Design review of a minibinder against antitoxin YefM

The starting design is a 94-residue minibinder whose three helices and closing loop sit against antitoxin YefM from Synechocystis sp.

Target sequence: MKAITTTQAKDHLDELINAVISDLEPTIVSNNQGQQAVLISLDEFNSWQETLYLLSNPTNAEHLMASIKQAETGQIIKQKLPDLLEL

Starting design: MKTKKEKKLDELYVIYYQLVQERYISQLKALKSKDPKERKKLRKKIKKLNKLIEEVRDKIAEVSGKPFDLEDANPKIEELIKKGLIPGPFSILD

In silico complex, binder last:
């Protein structure tokens, strides 16, 4: 994970946002008081929040955990994307 | 007996959940990977999955006639799981 100062972020904010979006890798921003924040893309933030919400249902969480275990053991079904746009 | 609209929504919610599962599995794999090339490949896959998930959410809203809402999605996915209608995890990228 990259770390930069607030001075660097101020000078290059648009470039930083573009890099965070393109790399999908968060950046730590630190000020001269040692306070830190993380800059992440909105898409990355929303993707984690969406999954977290789905996991709030115990049945869905159990199924997801079973699916993760199956994927780790190579039990994955290869499938072409269904033609969603023609539905 | 389900209507044609209800059957289509069931199919869309199955696809939605499968895409979210694949995205989450890919995200976990990327977190664990120590190989920069593998992480970059997985991030590219995650971006594609985000776009597909957006498209499926939009289609669900179109067919249902109301905005997509996670509060609606959770109980629908639970119903489909309990009925055994969600297949195991799969890779859906070309």
């Amino acid at each position: 994970m990259k770390a930069i100062t607030t001075t660097q972020a101020k000078d290059h904010l648009d470039e930083l946002i573009n890099a965070v979006i393109s790399d999908l890798e968060p950046t730590i921003v630190s000020n001269n008081q040692g306070q830190q924040a993380v800059l992440i893309s909105l898409d990355e933030f929303n993707s984690w929040q969406e999954t977290l919400y789905l996991l709030s249902n115990p049945t869905n969480a159990e199924h997801l955990m079973a699916s993760i275990k199956q994927a780790e053991t190579g039990q994955i079904i290869k499938q072409k994307l269904p033609d969603l746009l023609e539905l | 007996m389900k209507t044609k609209k209800e059957k289509k929504l069931d199919e869309l919610y199955v696809i939605y959940y499968q895409l979210v599962q694949e995205r989450y599995i890919s995200q976990l794999k990327a977190l664990k990977s120590k190989d920069p090339k593998e992480r970059k490949k997985l991030r590219k896959k995650i971006k594609k999955l985000n776009k597909l998930i957006e498209e499926v959410r939009d289609k669900i809203a179109e067919v249902s006639g109301k905005p997509f809402d996670l509060e609606d999605a959770n109980p629908k996915i639970e119903e489909l799981i309990k009925k055994g209608l969600i297949p195991g995890p799969f890779s859906i990228l070309d």

All structures and outcomes described here come from computation, and none has been measured in an experiment.

The binder's first helix lies along the target's helical surface from Ser47 to Glu72 and also meets the target's tail. Its second helix reaches target Leu24 and Glu25, its third sits around target Asn60, and its loop pairs backbone to backbone with target Ile77 and Gln79. Each mutant is built on and compared with the template, the best design so far. Edited residues always belong to the binder.

1. Glutamine goes in place of Asn74, a third-helix residue that hydrogen-bonds to target Asn60 and the Tyr53 backbone. Predicted binding is essentially unchanged. The longer amide keeps the Tyr53 bond and trades one to Asn60 for one to target Ser56, probably an even exchange.

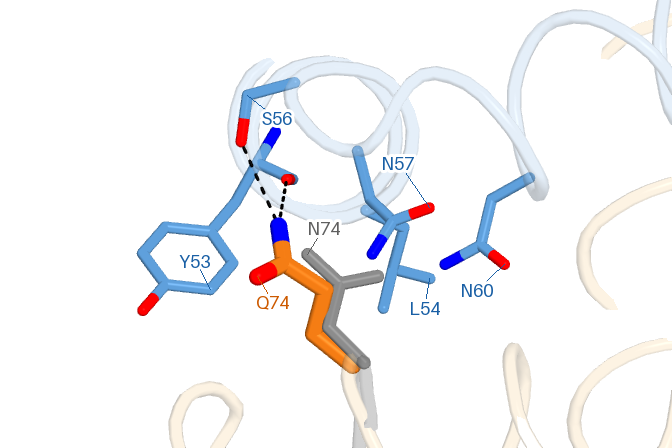
Glutamine in place of Asn74 beside target Tyr53, Ser56 and Asn60, with the old side chain gray, the new one orange and target residues blue. In every panel, a dashed line is a polar contact in that particular model; the text counts only contacts that most of the models share.

2. Tyrosine takes the place of loop residue Pro89, which rests against target Ser67 and Gln70. The mutant ranks level with the template. The ring also reaches target Ala71 and Ile76, but binder Ser91 loses its backbone bond to target Ile77, which may cancel the gain.

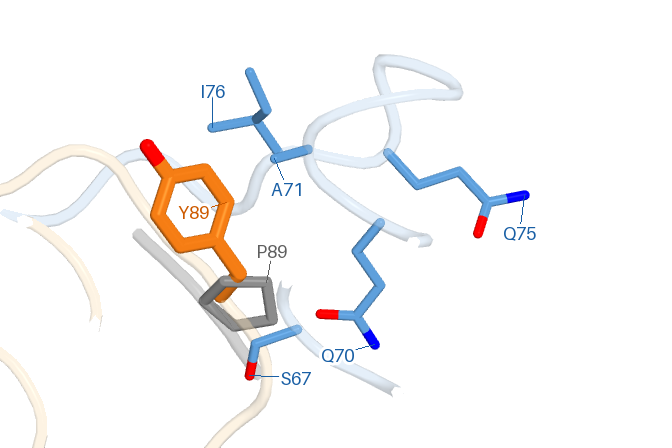
Tyrosine in place of Pro89, with target Ser67, Gln70, Ala71 and Ile76.

3. This mutant has glutamate in place of Pro36, which has no stable target contact in the second helix, glutamine in place of Asn74 by target Asn60, and leucine in place of Pro89 by target Gln70. The computed effect is neutral. Glu36 lies near the like charge of target Glu25, Gln74 again bonds to target Ser56, and Leu89 shifts onto target Ile76. Small gains and losses may balance.

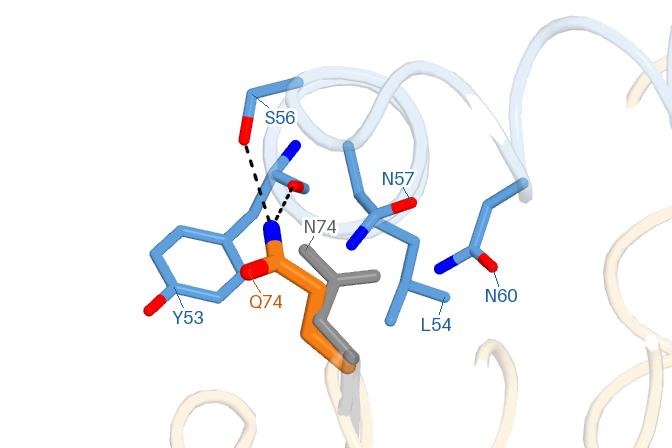
Glutamine in place of Asn74, with target Tyr53, Ser56 and Asn60.

4. Histidine stands in place of Tyr16, which hydrogen-bonds to target Glu50 from the first helix, and tyrosine in place of Ile53, which grazes it from the second. Expected binding stays about the same. His16 has no stable partner, while the binder's new Tyr53 leans on Glu50, perhaps compensating.

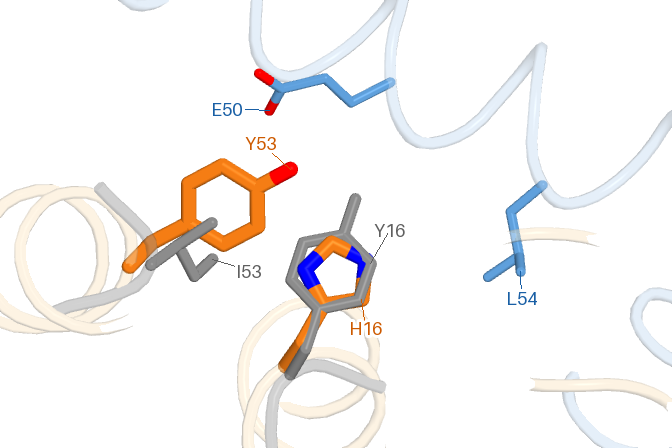
Histidine in place of Tyr16 and tyrosine in place of Ile53, with target Glu50 and Leu54.

5. Lysine goes in place of Glu11, a first-helix residue just brushing target Leu87, and tyrosine in place of Arg43, which from the second helix forms a salt bridge with target Glu25 and bonds to the Asp23 backbone. The mutant is expected to be a stronger binder and becomes the template. Lys11 settles against Leu87, and Tyr43 lies across target Leu24, Glu25 and Pro26. A broad ring may suit this partly nonpolar patch better than a flexible charge, though this mutant cannot separate the edits.

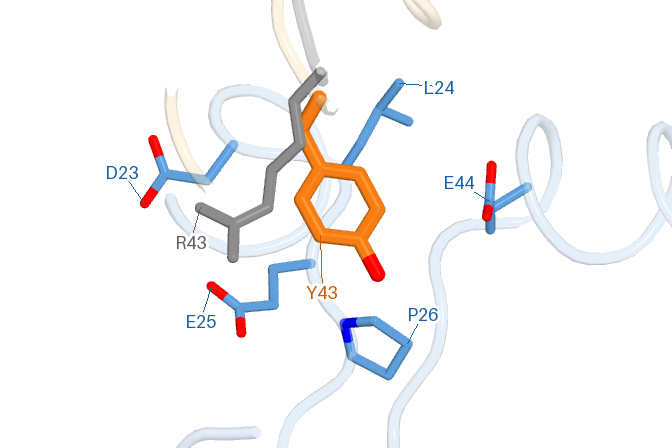
Tyrosine in place of Arg43, with target Asp23, Leu24, Glu25 and Pro26.

6. Arginine returns in place of Tyr43, which covers target Leu24 to Pro26, along with glutamine in place of Asn74, which bonds to target Tyr53, Ser56 and Asn60. The modelled interface deteriorates. Arg43 regains its salt bridge but leaves Pro26, and Gln74 loses target Leu54 and a bond to Asn60. Since glutamine alone is neutral in the starting design, the missing ring is the likelier cause.

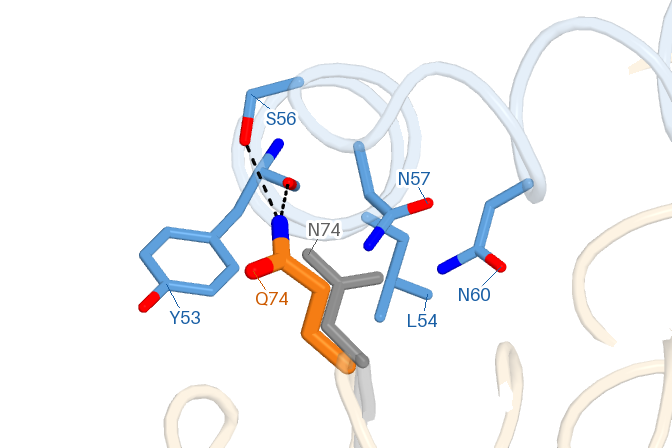
Glutamine in place of Asn74, with target Tyr53, Leu54 and Asn60.

7. Leucine alone goes in place of Pro89, which touches target Ser67 and Gln70 and pairs with the Ile77 backbone. The ranking hardly moves. Leu89 adds contact with target Ala71 and Ile76 but gives up that pairing, so extra bulk again seems to come at a cost in backbone bonding.

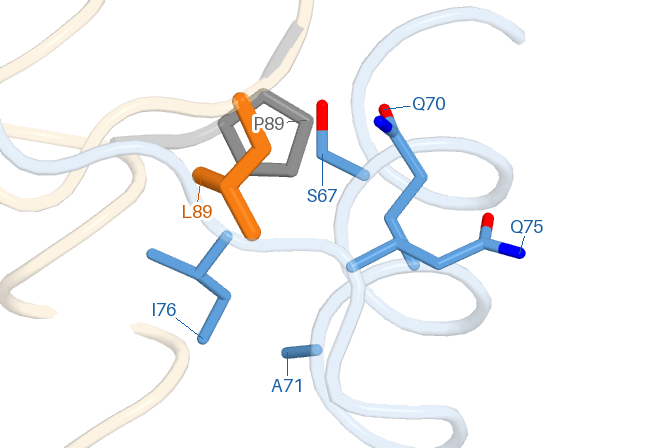
Leucine in place of Pro89, with target Ser67, Gln70, Ala71 and Ile76.

8. Valine takes the place of Leu70, a third-helix residue lying against target Glu50, Tyr53 and Leu54. Predicted binding holds steady. The shorter side chain no longer reaches Glu50 but keeps the other two, suggesting that these hydrophobic partners matter more.

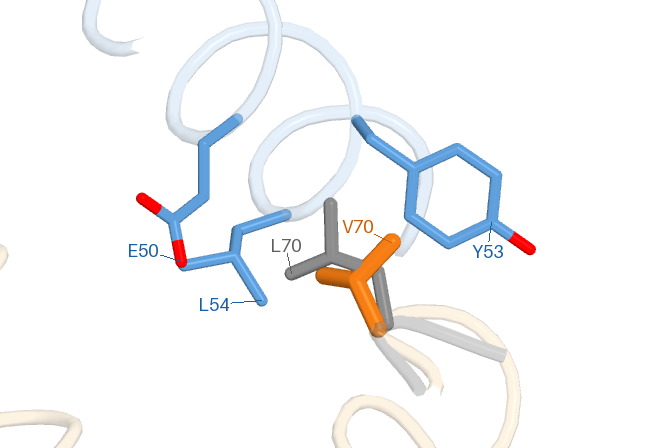
Valine in place of Leu70, with target Glu50, Tyr53 and Leu54.

9. Glutamate goes in place of Gln21, which sits in the first helix, hydrogen-bonds to target His63 and Ser67, and touches Leu64. The edit is predicted to boost binding and is carried forward. Glu21 keeps those contacts, fits against His63 and adds a bond to the Leu64 backbone. A carboxylate has nearly the shape of the amide but accepts hydrogen bonds more strongly, which probably suits the histidine and serine.

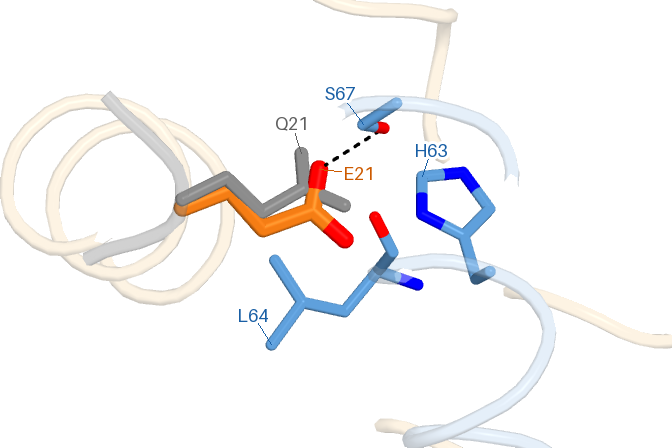
Glutamate in place of Gln21, with target His63, Leu64 and Ser67.

10. The edits are phenylalanine in place of first-helix Tyr17, which bonds to the target's Asn60 backbone, arginine in place of Tyr43 over target Leu24 to Pro26, and serine in place of third-helix Glu78, which bonds to target Asn57. Together they are computed to be unfavorable. Phe17 loses its bond and target Leu54, Arg43 exchanges Pro26 for its earlier polar contacts, and Ser78 falls short of Asn57. Any could contribute, though the result echoes the previous return to arginine.

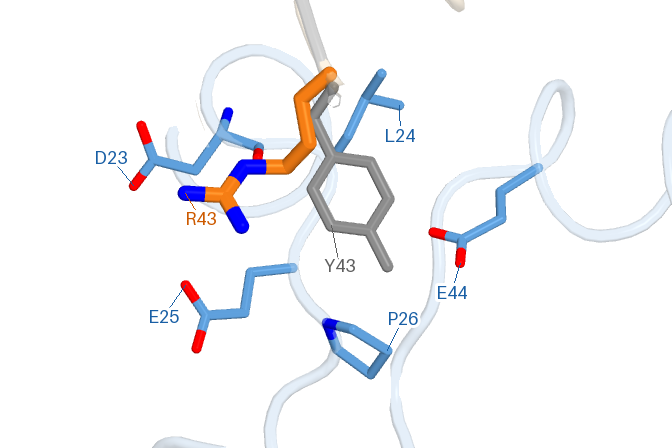
Arginine in place of Tyr43, with target Asp23, Leu24, Glu25 and Pro26.

11. In the first helix, phenylalanine goes in place of Tyr24, nestled among target Trp48, Thr51, Leu64 and Ile68, and glutamine in place of Leu28, which touches Ile68. In the loop, tyrosine goes in place of Ile92, next to target Leu81. The mutant ranks slightly better and is the new template. Phe24 keeps the same neighbors, Gln28 only skims Trp48, and Tyr92 spreads over target Gln79, Lys80 and Leu81. The small gain may come from wider loop contact or from removing a hydroxyl in a largely nonpolar site.

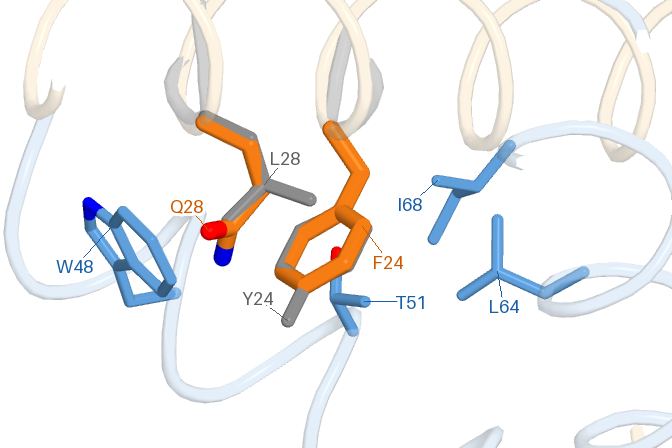
Phenylalanine in place of Tyr24 and glutamine in place of Leu28, with target Trp48, Thr51, Leu64 and Ile68.

12. Alanine stands in place of first-helix Ile25, which meets target Ser67, Ile68 and Ala71, and lysine in place of Asn74, bonded to target Tyr53, Ser56 and Asn60. No clear change is predicted. Ala25 scarcely reaches Ile68, while Lys74 keeps its neighbors but loses the Tyr53 bond and one to Asn60. The contacts do not explain why these losses are tolerated.

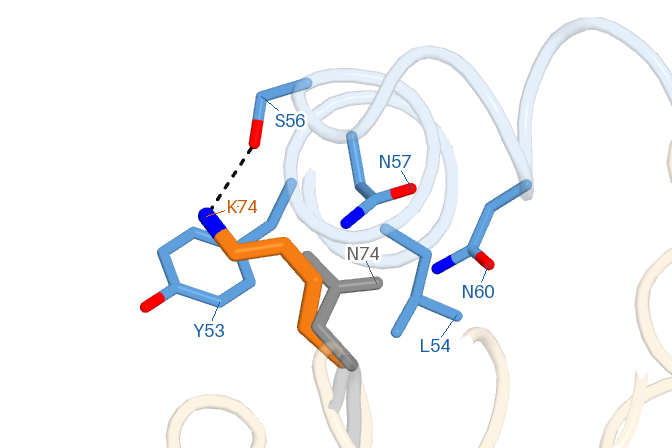
Lysine in place of Asn74, with target Tyr53, Ser56 and Asn60.

13. This mutant has tryptophan in place of first-helix Lys8, which holds target Leu87, threonine in place of Glu21, bonded to target His63, Leu64 and Ser67, and threonine in place of third-helix Ile81, against target Thr59, Asn60 and His63. It is expected to be a weaker binder. Trp8 preserves the Leu87 contacts, but Thr21 loses its hydrogen bonds and Thr81 leaves Asn60. Given mutant 9, losing the glutamate is a plausible cause, though it is not isolated here.

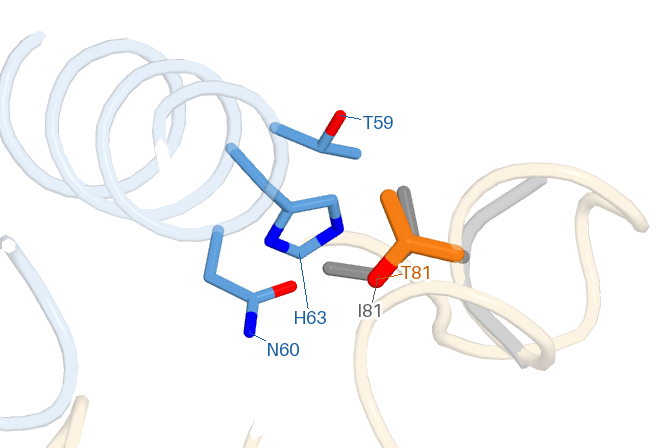
Threonine in place of Ile81, with target Thr59, Asn60 and His63.

14. Tryptophan goes in place of Tyr17, which lies against target Leu54, Asn60 and His63, serine in place of third-helix Glu71, at the edge of target Tyr53, and aspartate in place of Ser91, paired with target Ile77 and Gln79. The modelled interface is about as good as before. Trp17 adds target Leu64 and bonds to His63 instead of Asn60, Ser71 stays peripheral, and Asp91 pairs only with Ile77. The indole appears able to stand in for tyrosine.

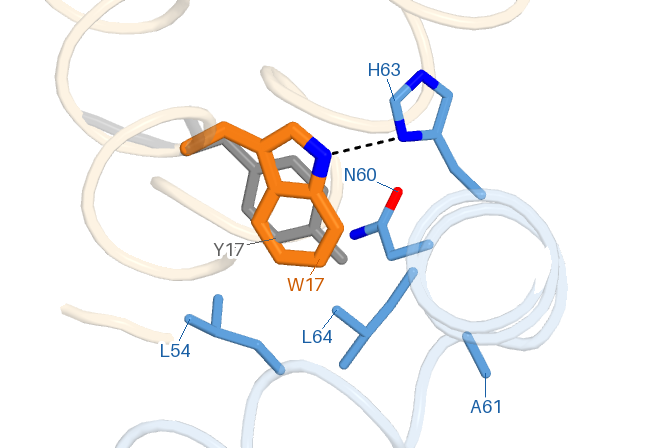
Tryptophan in place of Tyr17, with target Leu54, Asn60, His63 and Leu64.

15. The edits are methionine in place of first-helix Ile15, on target Pro82, tyrosine in place of Leu70, on target Glu50, Tyr53 and Leu54, and tryptophan in place of loop residue Phe90, on target Ile77 and Gln79. The combination is predicted to diminish binding. Met15 reaches more of the target's tail, Tyr70 bonds to Glu50 but leaves Leu54, and Trp90 leaves Ile77. Binder Tyr16 and Tyr17 also lose Leu54, so added bulk may disturb the fit around that leucine.

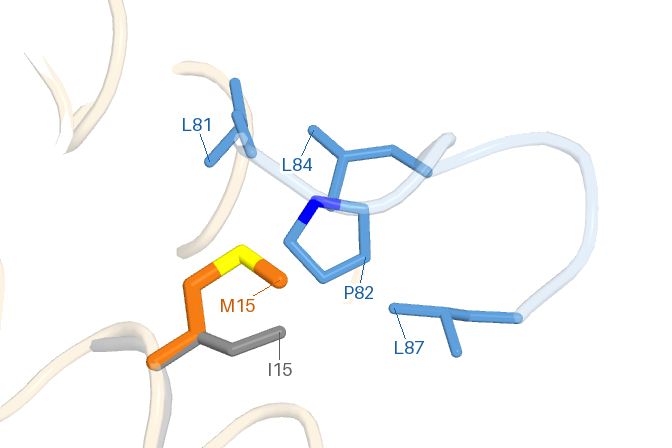
Methionine in place of Ile15, with target Leu81, Pro82 and Leu84.

16. Serine takes the place of Lys11, which in this template only grazes target Leu87. The edit is computed to be neutral. Ser11 makes no lasting target contact, so lysine itself seems dispensable. This points toward Tyr43 in mutant 5, although removing Glu11 may also have helped.

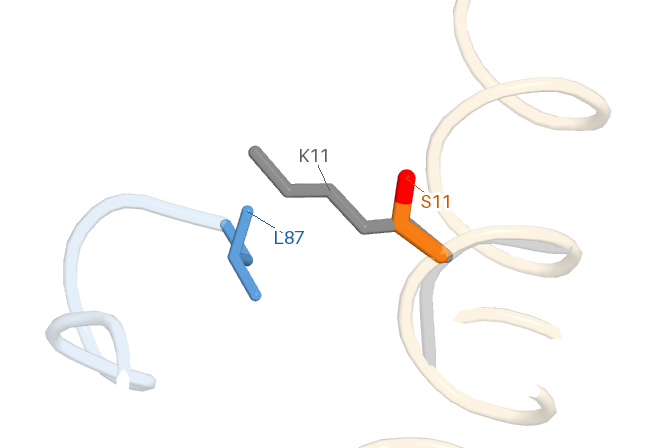
Serine in place of Lys11, with target Leu87.

17. Methionine goes in place of Tyr17, by target Leu54, Asn60 and His63, leucine in place of Ile25, by target Ser67, Ile68 and Ala71, and valine in place of Phe90, by target Ile77 and Gln79. The mutant ranks alongside the template. Of those partners, Met17 keeps Asn60, Leu25 keeps Ile68 and Ala71, and Val90 keeps Gln79. New contacts elsewhere, such as binder Phe24 with target Met65, may offset the losses.

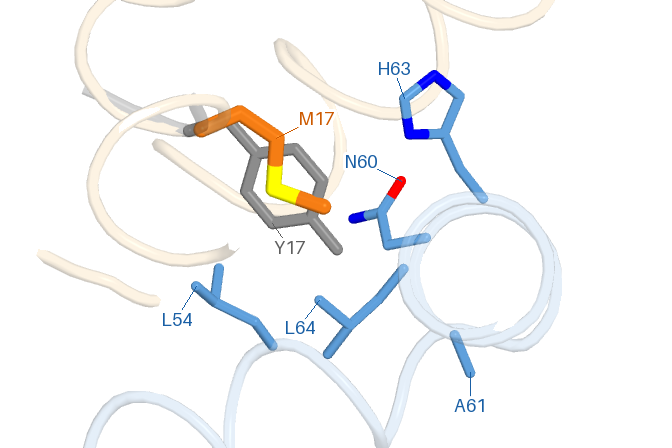
Methionine in place of Tyr17, with target Leu54, Asn60 and His63.

The best design overall is mutant 11, which carries Lys11, Glu21, Phe24, Gln28, Tyr43 and Tyr92. It ranks far better than the start, and its interface is predicted with confidence.

Final design: MKTKKEKKLDKLYVIYYQLVEERFISQQKALKSKDPKERKKLYKKIKKLNKLIEEVRDKIAEVSGKPFDLEDANPKIEELIKKGLIPGPFSYLD

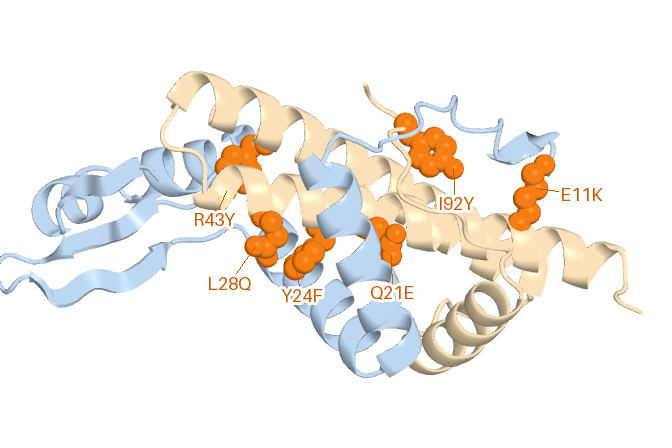
The final complex, with the target pale blue, the binder pale orange and side chains that differ from the start as orange spheres.

Against this target, the predictions most directly favor glutamate at binder position 21, accepting hydrogen bonds from target His63 and Ser67. Combined edits suggest a preference for tyrosine at 43 over target Leu24 to Pro26. More tentatively, they support phenylalanine at 24 among target Trp48, Leu64 and Ile68, and tyrosine at 92 along target Gln79 to Leu81, in a loop that keeps its backbone pairing. A modest aliphatic side chain at 70 maintains contact with target Leu54, while positions 11, 17, 25, 74 and 89 accept varied side chains with little computed change. The predictions argue against arginine at 43 despite its salt bridge, and against combinations that shorten residues 21 and 81 or enlarge 70 and 90, although none of those edits is tested alone.